Researcher: The binder covers a surface of a Sphingomonadales phage tail protein made up of a helix near the end of the chain, neighbouring helices and a short strand.

The target is: METPDPNQPQTDLQAQPEKAPVLEHVPLQEPIRRGTQVIASIDVRKPKAKELRGLTLQAIQQGEVNTMIALIPRITVPPLLPHEVEEMDPADLLSLGGAISGFFYTSADKEMLAKVLGQIEQETPNS

The starting design, a 64-residue minibinder, is: SERERVEKELAFLKYARKKAATQAAFERIFRKPFPDASQAEVSRSFKIFQNYVAHQIRQLEGLL

Structure prediction before any mutation:
């Protein structure tokens, strides 16, 4: 019985990241208007580490407005303008923050969420 | 039906949001699988939980 080769390079047929990036779709409760154009939803892509330079995860998790104004335009499709973020409905800003925070969930965070929700589910009075 | 499944899941998430609406309430549930967590871990996990549940609720409401 051969064990897997611990140091043998493997051909990665999916080494090309040209396939669709990870996007989180966020519907807006207050559509953003640009003249006759209406933006009713936004896709948020996973930021790379370089796009996070100068920003703190604490500020992102707290929904700090200056951090959101700096980050959101760089990772949304279509890209939002700083004024649009400044005037954004608070519920929509929280929704974007939730989508952004989701990109930082580690495996441990996902396990924590599953365990906590599982505990609550066992206590649900009407399943 | 898919609508019934979405409505059931939504109702559960809203219940979960209420059940763990404060950090103290969240902590009591959280410490069952994680009894030795620091207060910093509790606080961080509570924010993650709140953000996750709110986001899932918005996604599901958009399907209805």
């Amino acid at each position: 019985m051969e064990t897997p080769d611990p140091n043998q390079p493997q051909t990665d047929l999916q080494a090309q990241p040209e396939k669709a990036p990870v996007l989180e779709h966020v519907p807006l409760q207050e559509p953003i208007r640009r003249g006759t154009q209406v933006i009713a939803s936004i896709d948020v892509r996973k930021p790379k580490a370089k796009e996070l330079r100068g920003l703190t995860l604490q500020a992102i998790q707290q929904g700090e407005v200056n951090t959101m104004i700096a980050l959101i335009p760089r990772i949304t499709v279509p890209p939002l303008l700083p004024h649009e973020v400044e005037e954004m409905d608070p519920a929509d800003l929280l929704s974007l923050g939730g989508a952004i925070s989701g990109f930082f969930y580690t495996s441990a965070d996902k396990e924590m969420l599953a365990k906590v929700l599982g505990q609550i589910e066992q206590e649900t009075p009407n399943s | 039906s898919e609508r019934e499944r979405v409505e059931k899941e939504l109702a559960f998430l809203k219940y979960a949001r209420k059940k763990a609406a404060t950090q103290a309430a969240f902590e009591r549930i959280f410490r069952k699988p994680f009894p030795d967590a620091s207060q910093a871990e509790v606080s961080r996990s509570f924010k993650i939980f709140q953000n996750y549940v709110a986001h899932q609720i918005r996604q599901l409401e958009g399907l209805l």

Modeller: All the structures and binding effects here are computed, not measured. We compare each design with the parent, the best one so far. Mutations are always in the binder, and the contact partners we give are the target's.

Researcher: Take F12Q/F49S/R58K. Phe12 rests on the target's Leu117, Ile120 and Glu121, Phe49 on Leu113, Val116, Leu117 and Ile120, and Arg58 hydrogen-bonds to Ser95. Does this design bind less well than the parent?

Modeller: Yes, far less well in the prediction, which cannot place the binder reliably. Stripping both rings from a hydrophobic patch is a plausible cause, though the three mutations can't be separated.

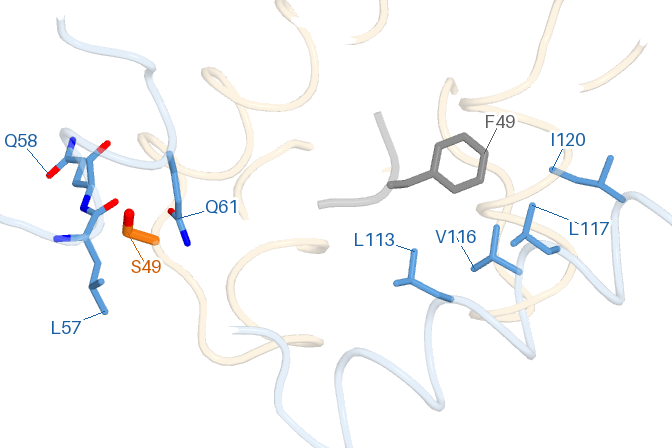
F49S, overlaid on the parent's pose near Leu113, Val116, Leu117 and Ile120, with the old side chain gray, the new one orange and target residues blue. Only one of the repeated predictions is pictured each time, with dashes for its possible hydrogen bonds; some don't hold up in repeat predictions, and the text doesn't count them.

Researcher: F12N/F26R/F49M replaces the same rings plus Phe26, which touches the target's Val116. Summarise the consequence for binding.

Modeller: Predicted binding is reduced. Asn12 only grazes Glu121, Arg26 finds no lasting partner, and Met49 keeps just Leu113 and Leu117. The thinner hydrophobic cover probably accounts for it.

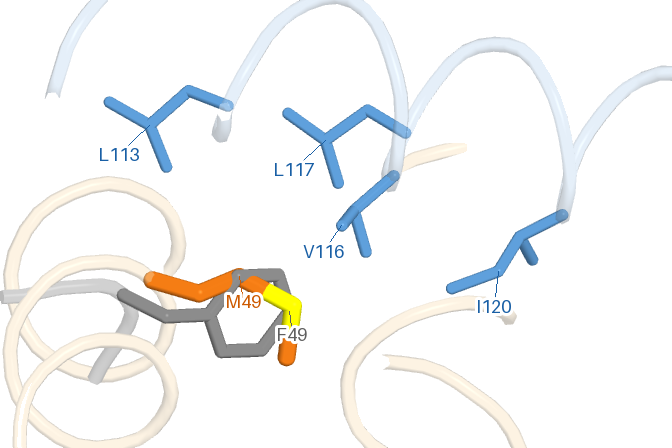
F49M beside the target's Leu113, Val116, Leu117 and Ile120.

Researcher: Y15Q/F49Y changes Phe49 along with Tyr15, which lies against the target's Ile120, Thr124 and Pro125. Could it weaken the interaction?

Modeller: Unlikely; predicted binding stays similar, so the parent stands. Tyr49 keeps the phenylalanine's partners, while Gln15 merely brushes Thr124, suggesting that the ring at 15 contributes little.

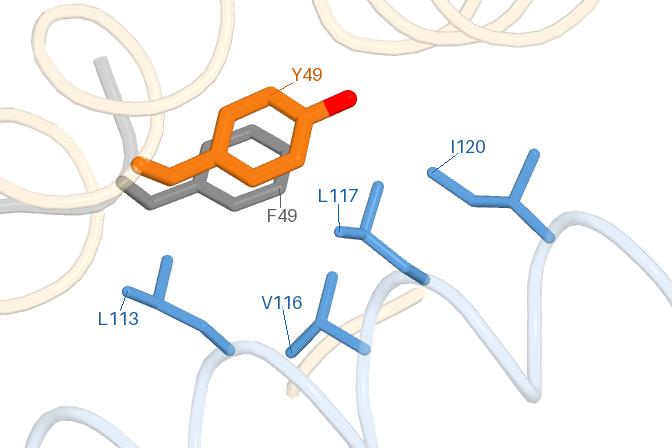
F49Y with the target's Leu113, Val116, Leu117 and Ile120.

Researcher: Binder Asn51 skims Ser101 and Tyr105, Arg58 bonds to Ser95, and Gln59 hydrogen-bonds to Glu24 and the His25 backbone. Any penalty from N51G/R58Q/Q59K?

Modeller: None; the prediction shows a bonus, and this becomes the parent. Gln58 hydrogen-bonds to Asp92 and the Pro27 backbone, and Lys59 forms a salt bridge with Glu24. Gly51 makes little contact, but binder Ala54 now reaches Leu94 and His55 reaches Val26. Helix 3 seems to fit more closely, though no single mutation can take the credit.

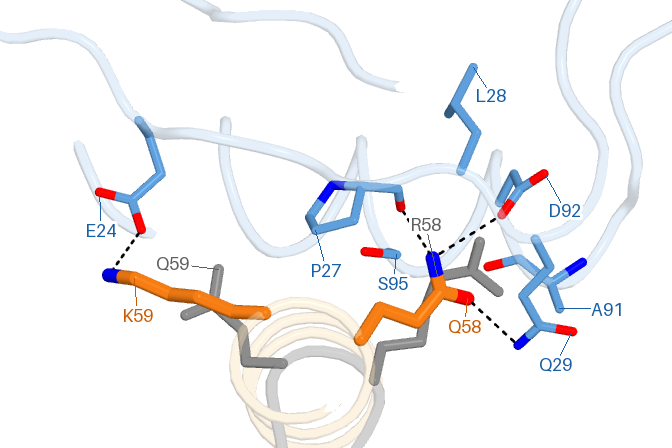
R58Q/Q59K near the target's Glu24, Pro27, Asp92 and Ser95.

Researcher: F12A/F34Q/K47M removes the Phe12 ring, along with Phe34, which touches the target's Met112 and Lys115, and Lys47, which touches Gln62. Does it gain or lose affinity?

Modeller: It loses predicted affinity. Ala12 and Met47 hold no stable contact, and Gln34 hardly reaches Met112. Lost packing at any of these sites could be responsible.

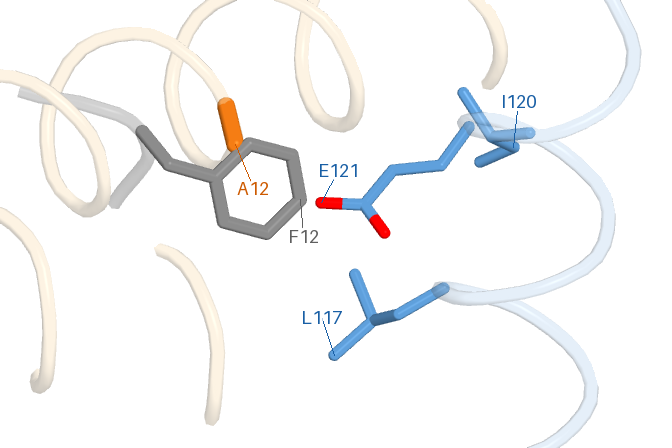
F12A opposite the target's Leu117, Ile120 and Glu121.

Researcher: Y52N replaces a tyrosine lying against the target's Tyr105, Leu113 and Leu117. Does it bind less well?

Modeller: No, it is predicted to bind better and becomes the parent. Asn52 gives up Leu117, keeps Leu113 and hydrogen-bonds to Tyr105. The gain belongs to this mutation alone, probably because a compact amide suits the tyrosine's hydroxyl better than a bulky ring does.

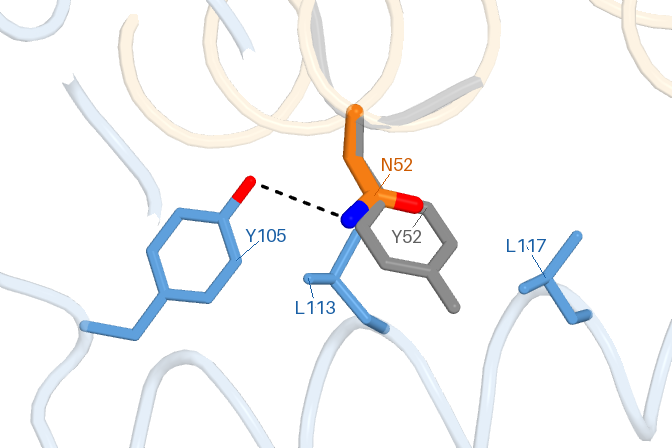
Y52N beside the target's Tyr105, Leu113 and Leu117.

Researcher: Binder Pro33 touches Lys115, and Ala54 touches Leu94. What does P33L/A54Q do to binding?

Modeller: It enhances predicted binding, and both mutations join the parent. Leu33 spreads over Lys115, Val116 and Gln119, and Gln54 over Ala91, Leu94 and Ser95. The longer side chains plausibly fill spare room, outweighing small losses nearby.

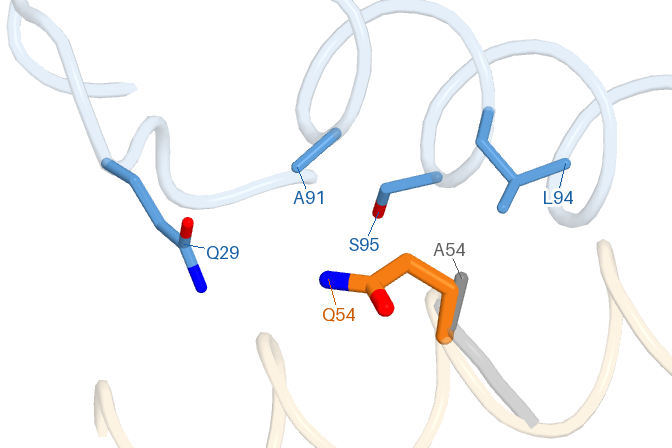
A54Q near the target's Ala91, Leu94 and Ser95.

Researcher: F12N/F49L/Q58I changes both rings on the hydrophobic patch and the glutamine bonded to the target's Pro27 and Asp92. Could that weaken things?

Modeller: Yes, the predicted weakening is large. Asn12 has almost no contact, Leu49 misses Ile120, and Ile58 rests on Pro27 and Gln29 without hydrogen bonds. Binder His55 also loses Val26 and its bond to Ser95, so both ends of the site appear to suffer.

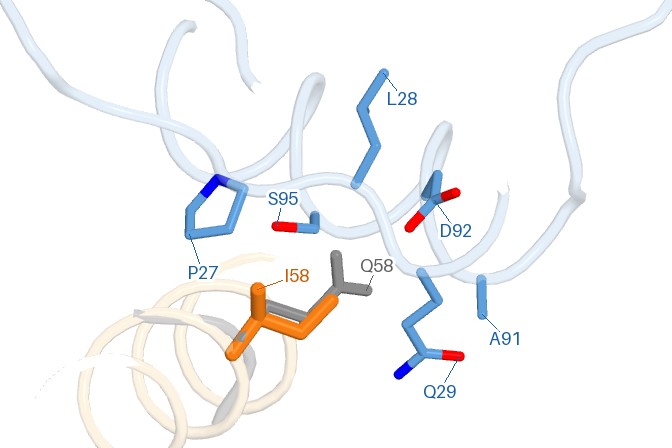
Q58I among the target's Pro27, Gln29, Asp92 and Ser95.

Researcher: L33A/Q58N shortens that glutamine and the leucine covering the target's Lys115, Val116 and Gln119. Any penalty?

Modeller: None predicted, and no bonus either, so the parent stays. Asn58 hydrogen-bonds to the Pro27 backbone, Gln29, Asp92 and Ser95, so either amide seems to serve. Ala33 keeps only Lys115, but its neighbours pick up contacts, which may compensate.

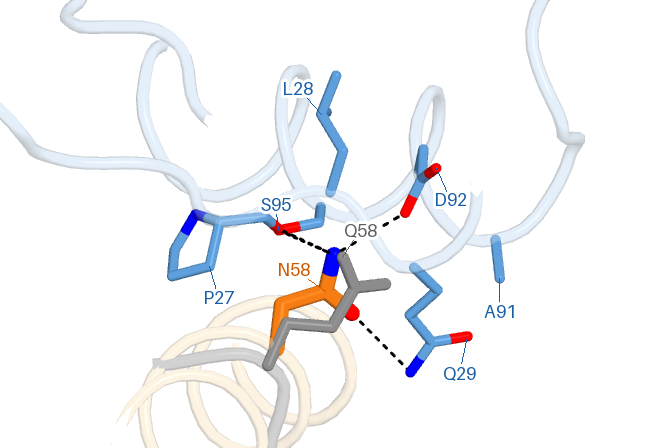
Q58N among the target's Pro27, Gln29, Asp92 and Ser95.

Researcher: Binder Lys32 pairs with Glu123, Gln54 covers Ala91, Leu94 and Ser95, and Lys59 pairs with Glu24. Tell me whether K32R/Q54S/K59E gains or loses affinity.

Modeller: It loses a great deal of predicted affinity. Arg32 keeps the salt bridge, but Ser54 touches only Leu94, and Glu59 puts a negative charge beside Glu24. Repulsion and lost packing probably both contribute.

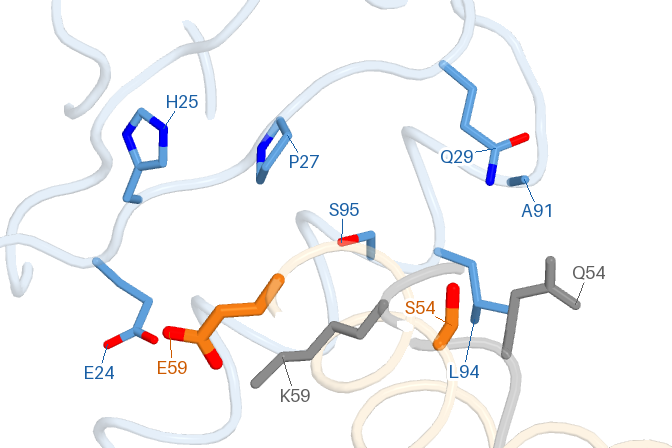
Q54S/K59E near the target's Glu24, Ala91, Leu94 and Ser95.

Researcher: Y15E replaces the ring on the target's Ile120 and Thr124. Does it bind less well?

Modeller: No, about as well in the prediction, and the parent is kept. Glu15 makes no persistent contact, so the tyrosine's packing at this edge looks dispensable.

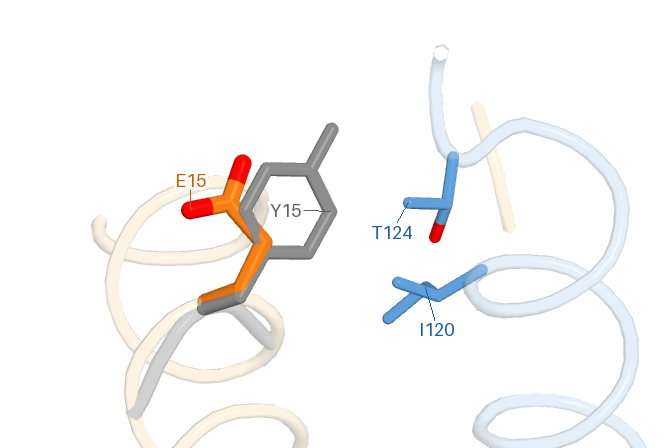
Y15E opposite the target's Ile120 and Thr124.

Researcher: F12Y/I29V/F49W alters the two rings around the target's Leu117, plus Ile29, which touches Gln119 and Ile120. How would you summarise it?

Modeller: Predicted binding is essentially unaltered. Val29 and Trp49 retain their predecessors' partners, and Tyr12 trades Ile120 for a hydrogen bond to the Leu117 backbone. The patch apparently accepts other aromatic rings without rewarding them.

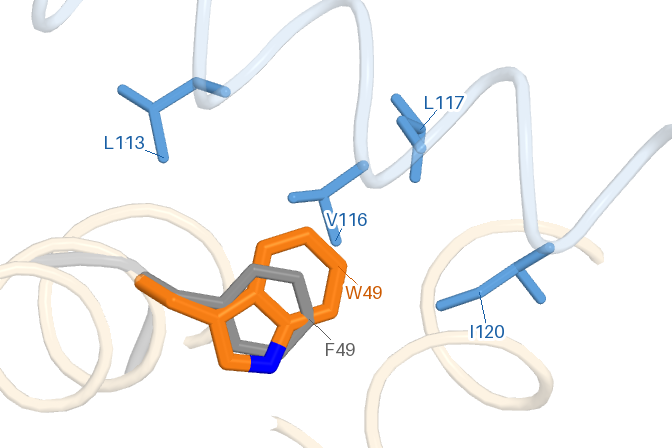
F49W against the target's Leu113, Val116, Leu117 and Ile120.

Researcher: Binder Asn52 bonds to Tyr105, Gln54 spans Ala91, Leu94 and Ser95, and Lys59 pairs with Glu24. Could N52Y/Q54A/K59L weaken the interaction?

Modeller: Yes, it is expected to. Tyr52 regains Leu117 but forfeits the hydrogen bond, Ala54 loses Ala91, and Leu59 trades the salt bridge for contact with His25 and Pro27. Binder His55 loses its bonds to Glu24 and Ser95 too. Undoing Y52N likely explains part of the drop.

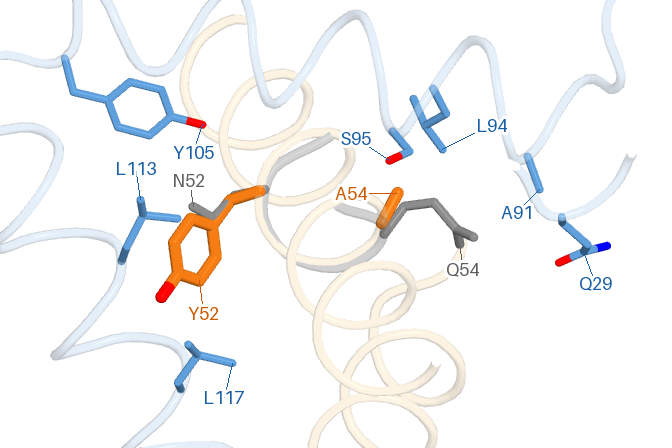
N52Y/Q54A near the target's Ala91, Leu94, Tyr105 and Leu113.

Researcher: Q54R/H55K/Q56W changes Gln54 on the target's Leu94, Gln56, which grazes Leu117, and His55. That histidine bonds to Glu24 and Ser95 and nestles against Val26, Gly98 and Ala99. Any penalty?

Modeller: Yes, a large predicted one, and the binder shifts position. Trp56 reaches Leu113 and Leu117, but neither Arg54 nor Lys55 settles on the target. Long, charged side chains may fit this snug region poorly, or the tryptophan may displace the helix.

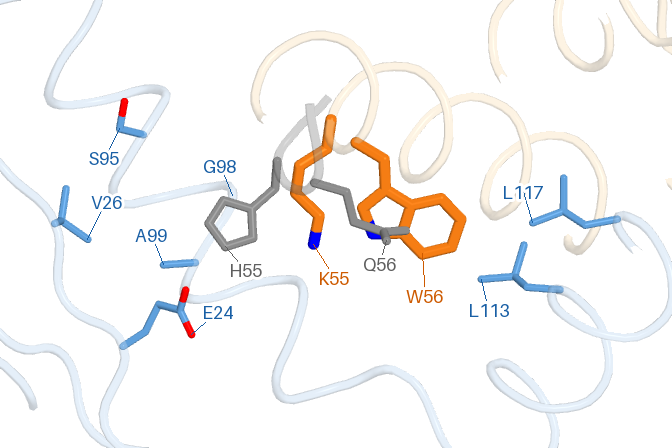
H55K/Q56W with the target's Glu24, Val26, Ser95, Leu113 and Leu117.

Researcher: Binder Ser45 touches Met112, and Glu61 brushes Gln29. Does S45D/E61W gain or lose affinity?

Modeller: Neither; predicted affinity hardly moves, and the parent remains. Trp61 lies along Pro27, Leu28 and Gln29, while Asp45 keeps Met112 but sits near the like-charged Asp109. The effects may cancel, or both may be minor.

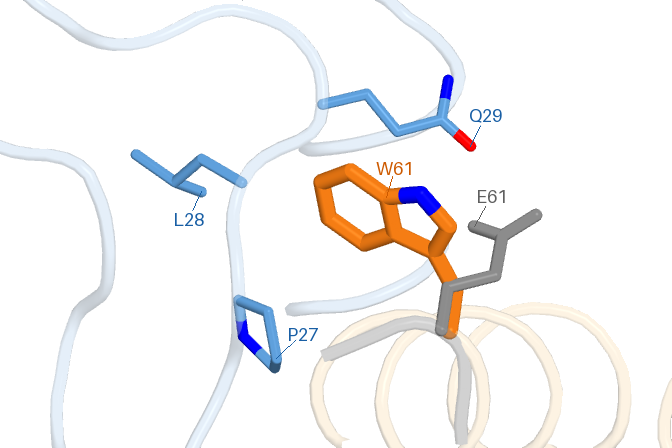
E61W beside the target's Pro27, Leu28 and Gln29.

Researcher: Binder Ile29 touches Gln119 and Ile120, Ile48 touches Tyr105, Met112 and Leu113, and Gln54 covers Ala91, Leu94 and Ser95. Does I29M/I48L/Q54K bind less well?

Modeller: Yes, much less well by prediction. Met29 keeps only Ile120, Leu48 swaps Leu113 for Asp109, and Lys54 loses hold of the target. That echoes arginine at 54, though the altered packing could also matter.

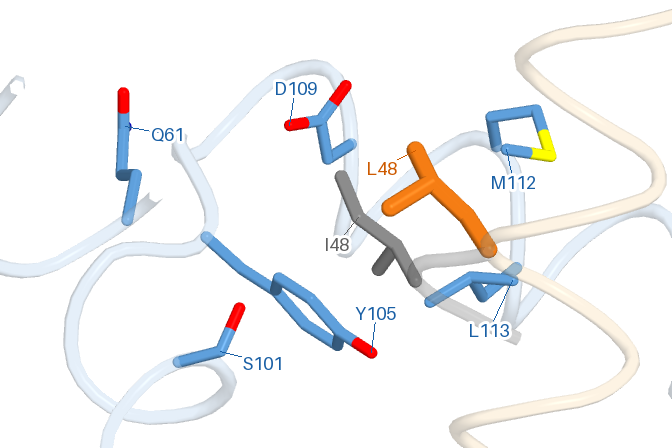
I48L among the target's Tyr105, Asp109, Met112 and Leu113.

Researcher: F12Y/Q56G changes the ring on the target's Leu117, Ile120 and Glu121, and the glutamine skimming Leu117. What is the consequence?

Modeller: Modelled binding is about the same. Tyr12 still lies on Leu117 and Glu121 and hydrogen-bonds to their backbones, while Gly56 has no regular partner. Keeping a ring at 12 seems to be enough.

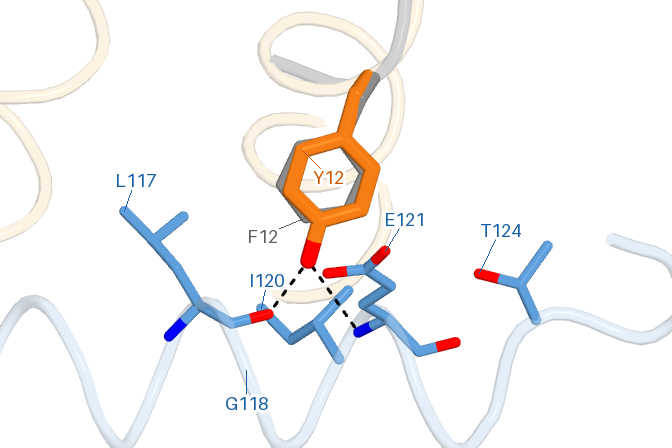
F12Y near the target's Leu117, Ile120 and Glu121.

Researcher: Binder Leu13 grazes Leu117, Tyr15 rests on Ile120 and Thr124, and Gln58 bonds to Pro27 and Asp92. Could L13M/Y15F/Q58V weaken binding?

Modeller: Yes, sharply, according to the prediction. Met13 packs against Leu117 and Phe15 keeps its partners, which makes Val58 the main suspect. Like isoleucine, it cannot hydrogen-bond through its side chain, and binder His55 again loses Val26 and its Ser95 bond.

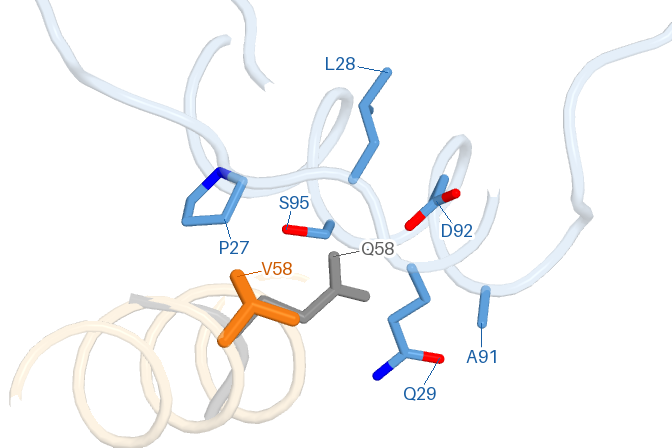
Q58V among the target's Pro27, Gln29, Asp92 and Ser95.

Researcher: F49V/Q58N/K59V changes that glutamine, the ring spanning the target's Leu113 to Ile120, and the lysine paired with Glu24. Any penalty?

Modeller: None predicted, nor any bonus. Val49 sits on Met112, Leu113 and Val116, Asn58 bonds to Pro27, Asp92 and Ser95, and Val59 only skims His25 and Pro27. Neither the ring at 49 nor the salt bridge appears essential here, and the contacts don't fully explain why.

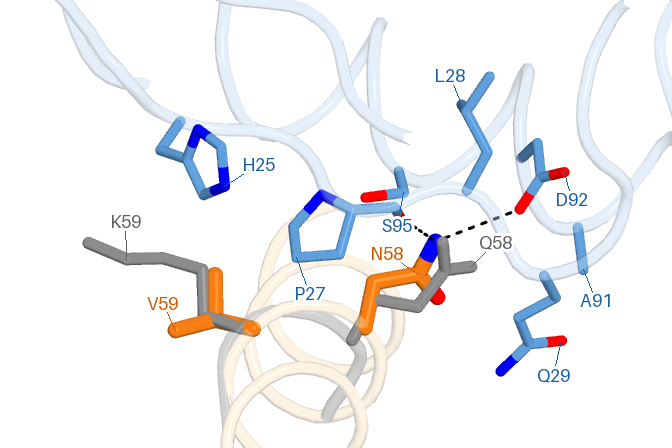
Q58N/K59V near the target's His25, Pro27, Asp92 and Ser95.

Researcher: Which design comes out best overall?

Modeller: The one carrying P33L/N51G/Y52N/A54Q/R58Q/Q59K, which has a confidently modelled interface and is predicted to bind far better than the start.

Its sequence is: SERERVEKELAFLKYARKKAATQAAFERIFRKLFPDASQAEVSRSFKIFQGNVQHQIQKLEGLL

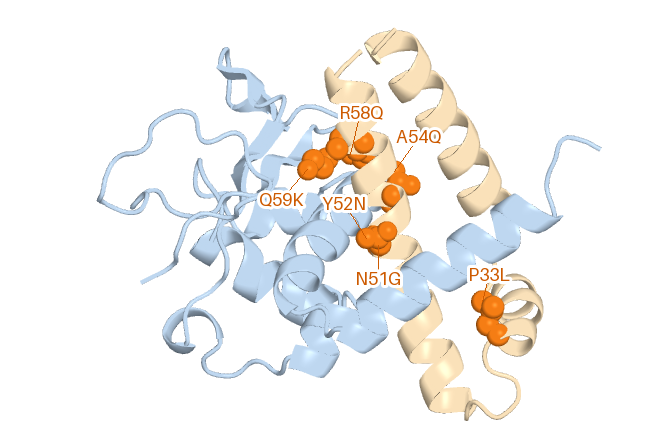
The whole final complex, with the target pale blue, the binder pale orange and side chains that differ from the start as orange spheres.

Researcher: So what does this target want from a binder?

Modeller: The predictions favor hydrophobic cover for the target's helix from Met112 to Ile120. That means an aromatic ring at binder position 12, Ile48, and a nonpolar side chain at 49, where a ring or valine can serve. Position 15 is forgiving.

Along helix 3, they favor mostly uncharged polar side chains: Asn52 for the target's Tyr105, Gln54 over Leu94, His55 between Glu24 and Ser95, and glutamine or asparagine at 58 for Asp92 and the Pro27 backbone. Lys59 complements Glu24 but can be spared.

They disfavor small or polar replacements for the ring at 12, shorter or positively charged residues at 54, branched hydrophobic ones at 58 and an acid at 59. Those warnings come from combined mutations, so they are less certain than the preference for asparagine over tyrosine at 52.